The target is an IDEAL domain-containing protein from Bacillaceae, and the sequence shown may be just one domain of it. Its binding site is helical, with a greasy stripe of leucine, valine and methionine flanked by polar and charged side chains.

Target sequence: MENKKSYAEMSKDCTMTRNRSTDLTMMEIYVEMVLEELLFHHQKEKLISKIDAALDARDRSLFLQLSSDYKELCNRYDM

Starting design, a 78-residue minibinder: SEPLEELVRILREFKKDLERDIKDLEEEKKEVEKEPPSGEKEEHIEILEEMIEDDKRAIKRFERNIKRAEEEIKKENN

Backbone model:
Amino acid sequence: MENKKSYAEMSKDCTMTRNRSTDLTMMEIYVEMVLEELLFHHQKEKLISKIDAALDARDRSLFLQLSSDYKELCNRYDM
Amino acid sequence: SEPLEELVRILREFKKDLERDIKDLEEEKKEVEKEPPSGEKEEHIEILEEMIEDDKRAIKRFERNIKRAEEEIKKENN
């Protein structure tokens, strides 16, 4: 008697492949979300450090430019 | 920045794991190709090929994200 895959076994194989593909896609989305958050945080901290330095140097022109850059950064990330 | 560098390290390990998985899947595909022709053989090969393509797609996305993180880290040194 020849062993043949049942419909249920074939359906399970397709489900395993689809579940694996979905898991990879969700991981990719999660990584992109984490990356965007890290990029924003890093850029924000860098700007704050530069603003503090401009204040210490009493450089009004630089302070105003950096403050504008900070607002633009927050608008880019809806913050 | 330590968080960005940590993410890069994690993504490089994921990429390495996916590359290893592709090698294993390609070896499995070669063994299946030795089987007699059948519909079940064809379906098995198609499943393996789909898994390989999914891994390759994920690698490309991780490479893109590594590049983005490394570019931001490089700005930190300037």
């Amino acid at each position: 008697m020849e062993n043949k895959k049942s419909y249920a076994e074939m359906s399970k194989d397709c489900t395993m492949t689809r579940n694996r593909s979905t898991d990879l896609t969700m991981m990719e989305i999660y990584v992109e979300m984490v990356l965007e958050e890290l990029l924003f945080h890093h850029q924000k901290e860098k700007l704050i450090s530069k603003i503090d330095a401009a204040l210490d140097a009493r450089d009004r022109s630089l302070f105003l430019q950096l403050s504008s850059d900070y607002k633009e950064l927050c608008n880019r990330y809806d913050m | 920045s330590e968080p960005l560098e940590e993410l890069v390290r994690i993504l490089r390990e994921f990429k390495k794991d996916l590359e290893r998985d592709i090698k294993d899947l390609e070896e499995e595909k070669k063994e299946v190709e030795k089987e007699p022709p059948s519909g079940e053989k064809e379906e098995h090969i198609e499943i393996l090929e789909e898994m390989i393509e999914d891994d390759k797609r994920a690698i490309k996305r991780f490479e893109r994200n590594i590049k983005r993180a490394e570019e931001e880290i490089k700005k930190e040194n300037n």

All structures and binding effects described here come from computation; none was measured in a laboratory.

The binder starts with two helices against this site. In helix 1, binder P3, L4, L7, L11 and F14 cover the stripe from target M27 to H42. Helix 2 adds packing and polar contacts, from target T17 to Q43. Mutations always refer to the binder, and each mutant is built on and compared with the template, the best design so far.

## Mutant 1

How does S1L/E43V/M51Q/K75R compare with the starting design?

Result: It scores below it. Binder M51 rests against target T17 and R20, while S1, E43 and K75 only graze the target. Trading methionine for a more polar glutamine may weaken that packing, but the mutant cannot be placed reliably, so its contacts offer no confirmation.

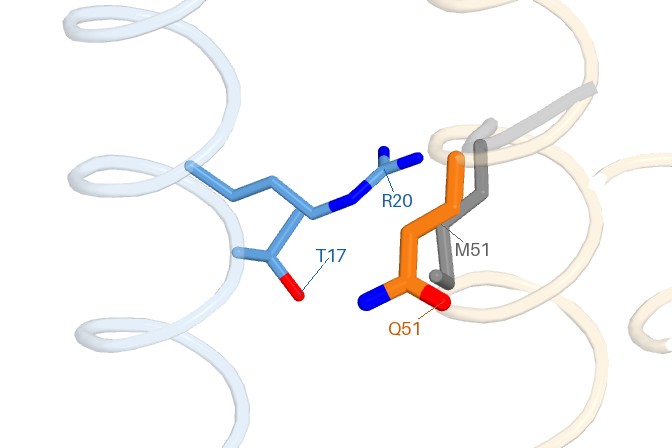
M51Q beside target T17 and R20, with the old side chain gray, the new one orange and target residues blue. Each close-up shows one of several predicted models, with close polar atoms joined by dashes; some don't hold up in repeat predictions, and the text doesn't count them.

## Mutant 2

What is the effect of S1N/L18Y/N65I/R68V?

Result: The combination is predicted to be strongly deleterious. In the template, binder N65 and R68 both lean on target L35, and R68 forms a salt bridge with target E36. Valine cannot supply that charge, and both new helix 2 residues are beta-branched, which helices tend to disfavor. With no dependable pose, these remain possible causes only.

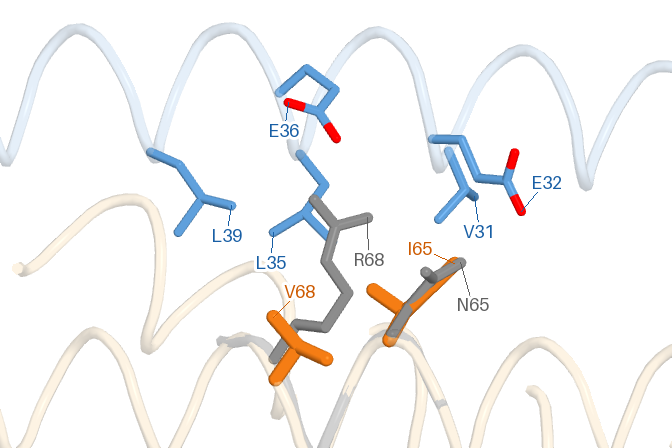
N65I/R68V laid onto the earlier design's pose, near target V31, E32, L35, E36 and L39.

## Mutant 3

How does F14M/D21Q/R61K/E76D fare?

Result: It outperforms the template in silico and replaces it. Binder M14 packs against target M27 as the phenylalanine did, and Q21 exchanges a salt bridge with target R20 for a hydrogen bond. Binder K61 keeps the salt bridge to target E28 but gives up the one to E32. Binder D76 retains a hydrogen bond to target H42 and gains a salt bridge with K46. These conservative swaps largely preserve their partners, and no single one can be credited.

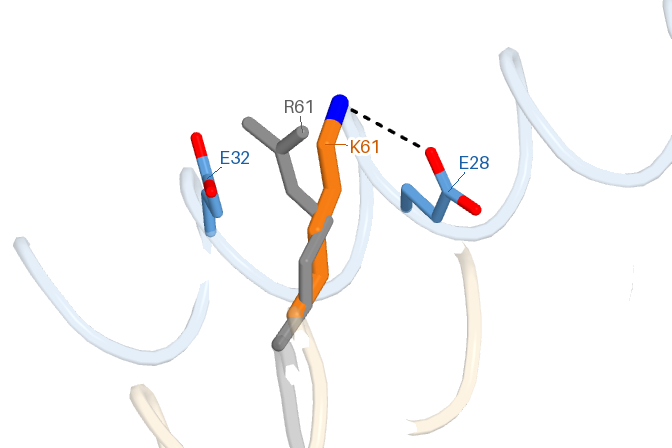
R61K beside target E28 and E32.

## Mutant 4

What happens with L18F/E43D/E72K?

Result: The mutant scores far below the template, and its placement is uncertain. Binder L18 and E43 are marginal contacts, whereas E72 lies against target L39, H42 and Q43. A lysine there reverses the charge near target K46, so repulsion is a plausible contributor.

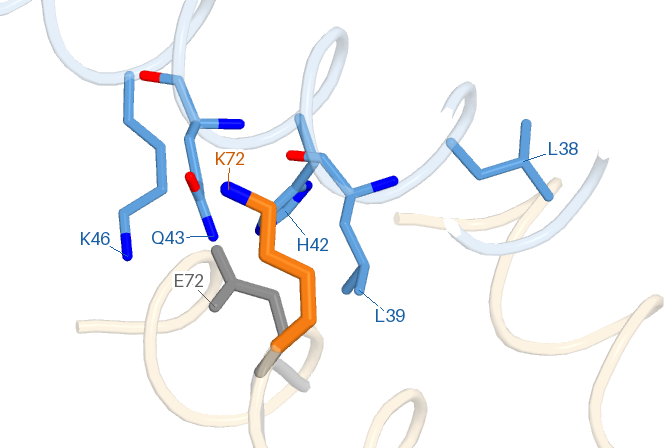
E72K laid onto the earlier design's pose, near target L38, L39, H42, Q43 and K46.

## Mutant 5

Where does E40W/I47T/A58K/D76Q stand against the template?

Result: It underperforms badly in silico, yielding no trustworthy pose. Binder E40 has no consistent partner, and I47 only brushes target D13 and T17. Lysine may crowd the spot where binder A58 meets target E28, despite their opposite charges. Glutamine at 76 also lacks the charge that paired with target K46.

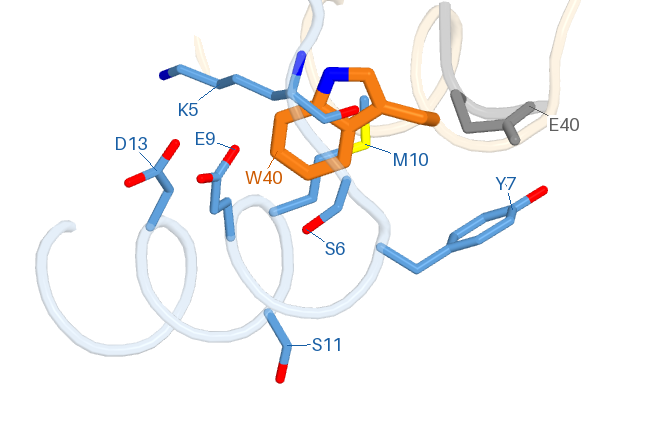
E40W laid onto the earlier design's pose, near target residues including Y7, M10 and S11.

## Mutant 6

What does E40W/M51D/A58H do?

Result: It is predicted to be deleterious, despite some new contacts. Binder D51 forms a salt bridge with target R20 in place of a backbone hydrogen bond. Binder H58 reaches target L24 and hydrogen-bonds to E28, while W40 finds no lasting partner. Meanwhile, binder Q21 loses its hydrogen bond to target R20, and binder E50 leaves target T17. The new pairings may come at the expense of existing ones.

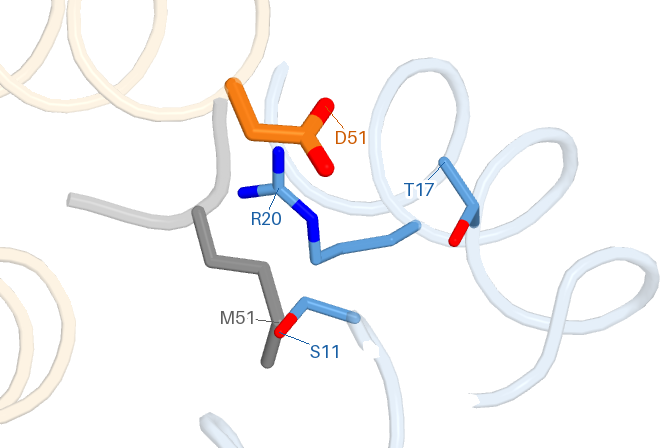
M51D beside target S11, T17 and R20.

## Mutant 7

How does L7F/F62P/K75M score?

Result: Far below the template, with no reliable placement. Binder L7 packs against target L35 and L38, and binder F62 covers target M27, E28 and V31. Proline is the likeliest problem, since it removes that aromatic surface and cannot donate the backbone hydrogen bond that helix 2 needs. The other mutations may contribute too.

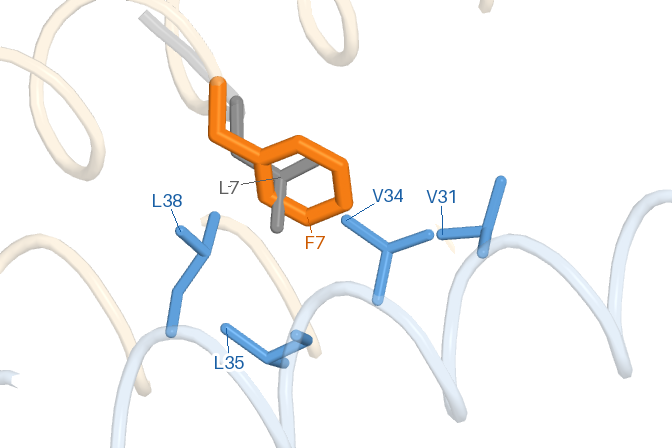
L7F beside target V31, V34, L35 and L38.

## Mutant 8

What is predicted for L4Y/I47W/D76Q?

Result: A strongly deleterious effect, and the pose is unresolved. Binder L4 nestles against target L38, L39 and H42, where tyrosine may be too bulky. Tryptophan adds more bulk near target T17, and D76Q again removes the charge facing target K46. Their separate effects cannot be told apart.

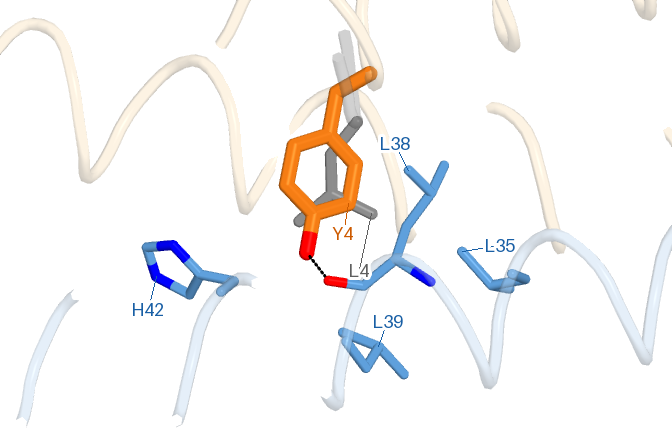
L4Y beside target L35, L38, L39 and H42.

## Mutant 9

How does the design respond to S1Q/R57E/A58Y?

Result: It falls far below the template in silico. Binder Y58 spreads across target L24, T25 and E28 and hydrogen-bonds to T25, while Q1 and E57 make no stable contact. Binder N65 gains a hydrogen bond to target E32, but K61 loses its salt bridge to target E28 and E50 leaves target T17. An acid near target E28 and a large ring at 58 may both unsettle this region.

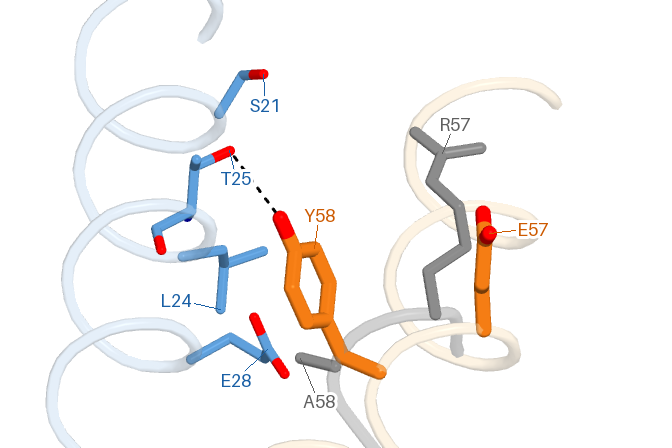
R57E/A58Y beside target S21, L24, T25 and E28.

## Mutant 10

What follows from P3G/L4E/I47T/R68M?

Result: This mutant underperforms severely in silico and has no credible pose. Binder P3 and L4 both cover target L38. Glycine removes packing surface there, and glutamate brings a charge to a greasy patch. R68M also forfeits the salt bridge to target E36. Any of these could be costly.

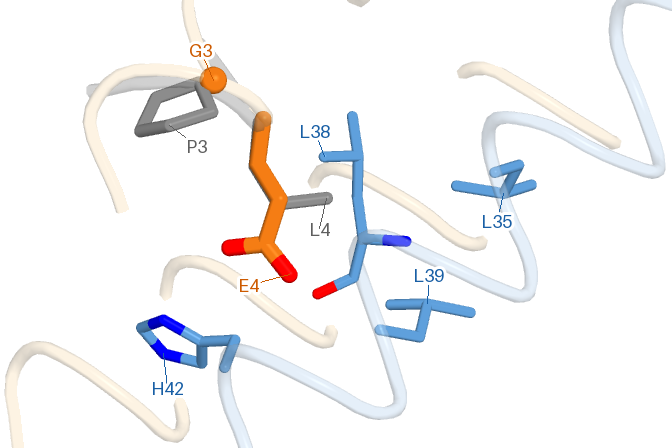
P3G/L4E laid onto the earlier design's pose, near target L35, L38, L39 and H42.

## Mutant 11

How does M14V/A58N/N65Y compare?

Result: It is predicted to be highly deleterious. The original binder residues touch target M27, E28 and L35, respectively. Valine shortens the reach at 14, while the other two mutations enlarge side chains facing the target helix. A poorer fit is plausible, but the mutant's pose is too uncertain to show one.

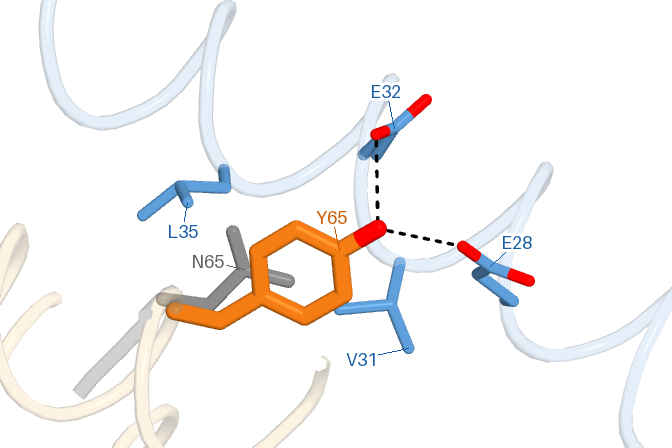
N65Y beside target E28, V31, E32 and L35.

## Mutant 12

What does R64N do on its own?

Result: It is predicted to be beneficial, and this mutant becomes the template. Neither arginine nor asparagine at this helix 2 position makes a consistent contact with the target. The gain belongs to this mutation, but the contacts do not explain it.

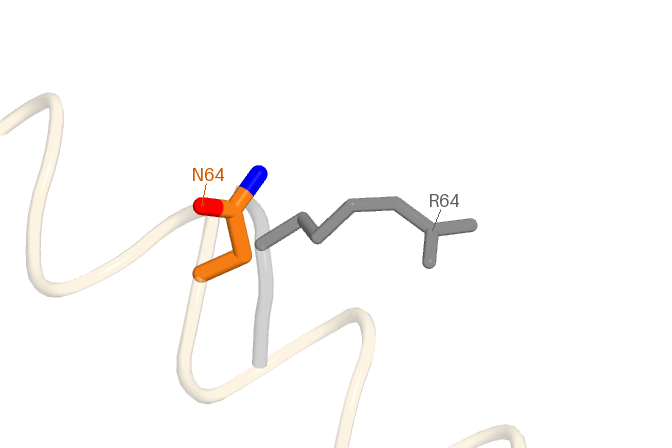
R64N, with no target residue close enough to be drawn.

## Mutant 13

What is the outcome of L7F/K61Y/F62V/E72T?

Result: It scores far below the template. Binder F7 extends its packing to target V31 and V34, and Y61 hydrogen-bonds to target E32 and the backbone of E28. However, binder V62 only skims target M27, where phenylalanine covered M27, E28 and V31, and T72 lacks the hydrogen bond to target H42. Binder M14 and N65 pick up target V31, while P3, E40 and A58 lose contacts. The losses at 62 and 72 may outweigh what the new rings add.

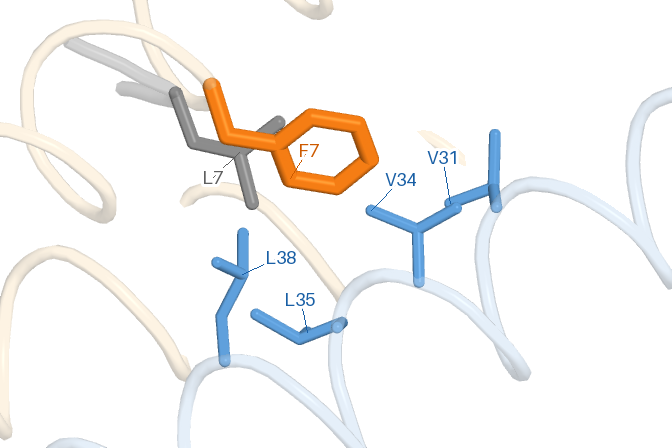
L7F beside target V31, V34, L35 and L38.

## Mutant 14

How does H44Q/E53K/E70Q perform?

Result: It scores above the template and is carried forward. Binder H44 had no regular partner, but Q44 hydrogen-bonds to target S11 and rests against K12. Positions 53 and 70 stay off the interface. Binder Q21, D24 and L25 now gather around target Y7, although E40 leaves target K4 and M51 loses its backbone hydrogen bond to target R20. Fuller engagement of the target's N-terminal region may explain the gain, though no mutation is isolated.

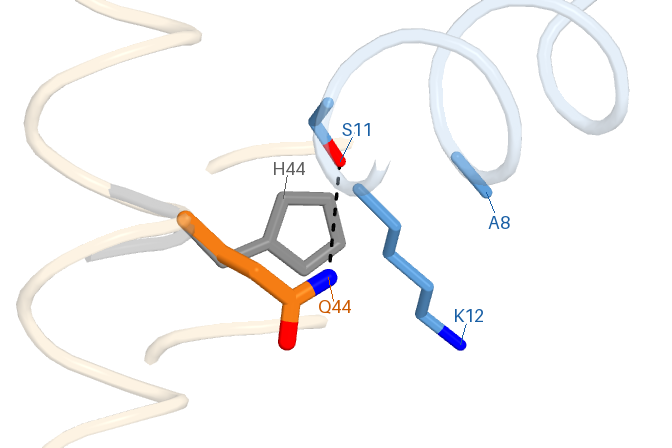
H44Q near target A8, S11 and K12, with the old binder laid onto the new pose.

## Mutant 15

What effect does E28I have alone?

Result: A strongly deleterious one is predicted. Binder E28, in helix 1, packs against target Y7 and A8. With isoleucine, the binder adopts a different pose, and I28 meets target D52 instead. The long, flexible glutamate appears to suit the Y7 patch better than a branched hydrophobic side chain.

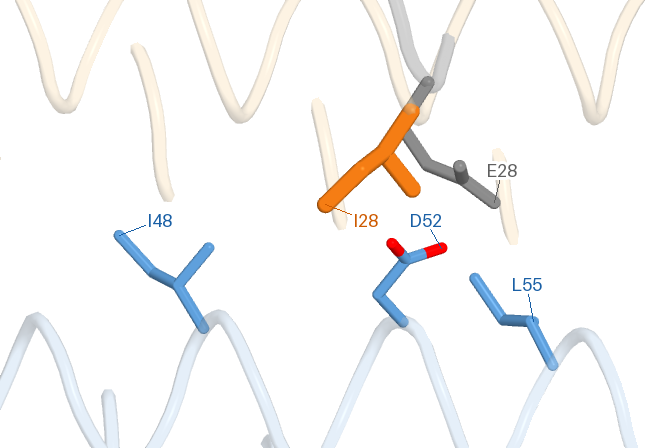
E28I near target I48, D52 and L55, with the old binder laid onto the new pose.

## Mutant 16

How does L11E/R57E/K61L fare?

Result: It underperforms by a wide margin in silico. Binder R57 hydrogen-bonds to target T25 and forms a salt bridge with E28, and glutamate loses both. Binder L61 still touches target E28 but offers no positive charge, while E11 places an acid against hydrophobic target V31. Binder F62 and D76 regain contacts, but P3 leaves target L38, and Q21 and D24 leave target Y7. Mismatched chemistry at several spots is a likely explanation.

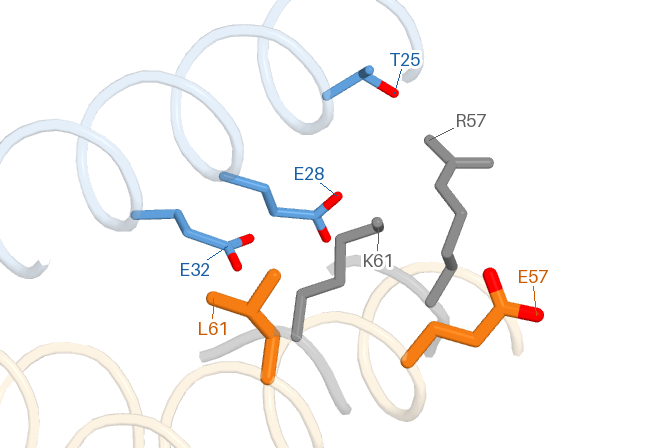
R57E/K61L beside target T25, E28 and E32.

## Mutant 17

What happens with P3M/L4F/R20W/K75E?

Result: The mutant scores below the template. Binder M3 keeps target L38, F4 adds target L35 to the leucine's partners, and W20 stays off the interface. Binder E75 and E72 both form salt bridges with target K46, and F62 regains target M27, while E72 stops packing against target Q43. These mostly added contacts do not account for the decline.

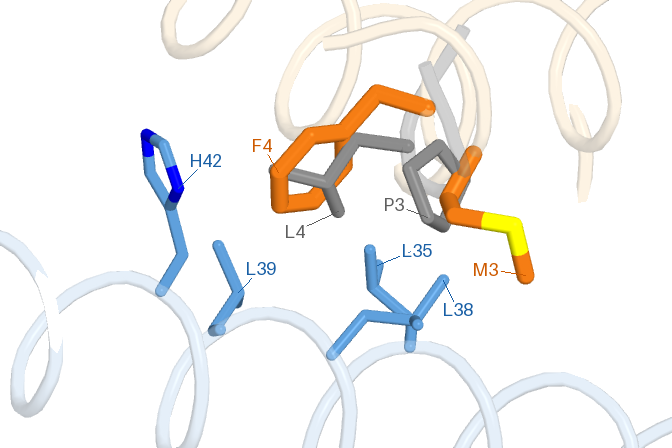
P3M/L4F beside target L35, L38, L39 and H42.

## Mutant 18

What does the single mutation E28W do?

Result: It scores far below the template. Binder W28 lies against target M10 instead of Y7 and A8. The pose shifts, and binder Q21, D24 and L25 all lose target Y7. Together with E28I, this suggests that hydrophobic replacements disrupt the arrangement that glutamate supports.

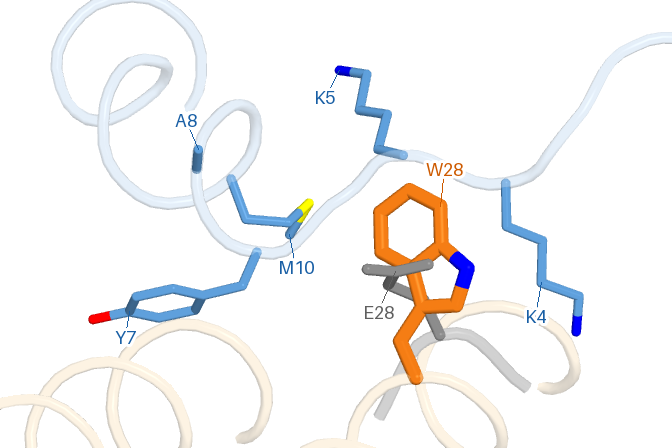
E28W beside target K4, K5, Y7, A8 and M10.

## What the target wants

The best design is mutant 14, which carries F14M/D21Q/H44Q/E53K/R61K/R64N/E70Q/E76D. It scores far above the starting design, and its interface is predicted with confidence.

Final design: SEPLEELVRILREMKKDLERQIKDLEEEKKEVEKEPPSGEKEEQIEILEEMIKDDKRAIKKFENNIKRAQEEIKKDNN

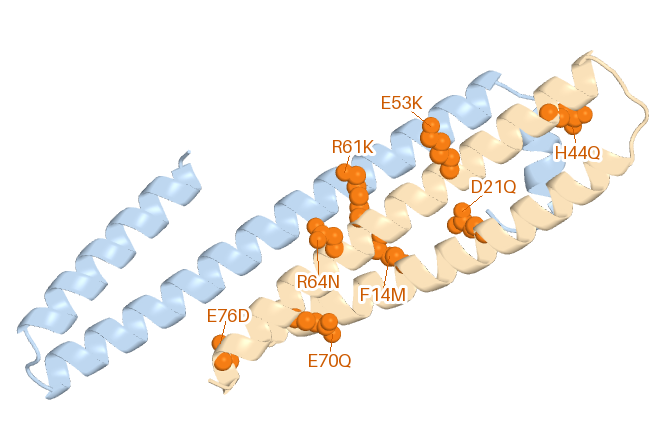
The final complex, with the target pale blue, the binder pale orange and side chains that differ from the start as orange spheres.

Along the target's stripe from M27 to L39, the predictions favor nonpolar binder residues: P3, leucines at 4, 7 and 11, M14 and the ring of F62. In the middle of the site, they favor M51 against target M10, T17 and R20, and a small A58 against target L24 and E28.

Around this core, the predictions favor complementary polar groups. Binder R57, K61 and R68 face the target's acidic E28, E32 and E36. Binder D55 and Q21 engage target R20, D54 meets target S21, and E72 and D76 hydrogen-bond to target H42. Near the target's N-terminus, binder Q21, D24, L25 and E28 surround target Y7, binder E27 pairs with target K4, and binder Q44 hydrogen-bonds to target S11.

The clearest thing to avoid is isoleucine or tryptophan at binder position 28, since each is predicted to be strongly deleterious alone. With less certainty, because the mutations come in groups, the predictions also disfavor acids at 4, 11 or 57, aromatic rings at 4 or 7, larger residues at 58, and replacing M51, F62, R68 or E72.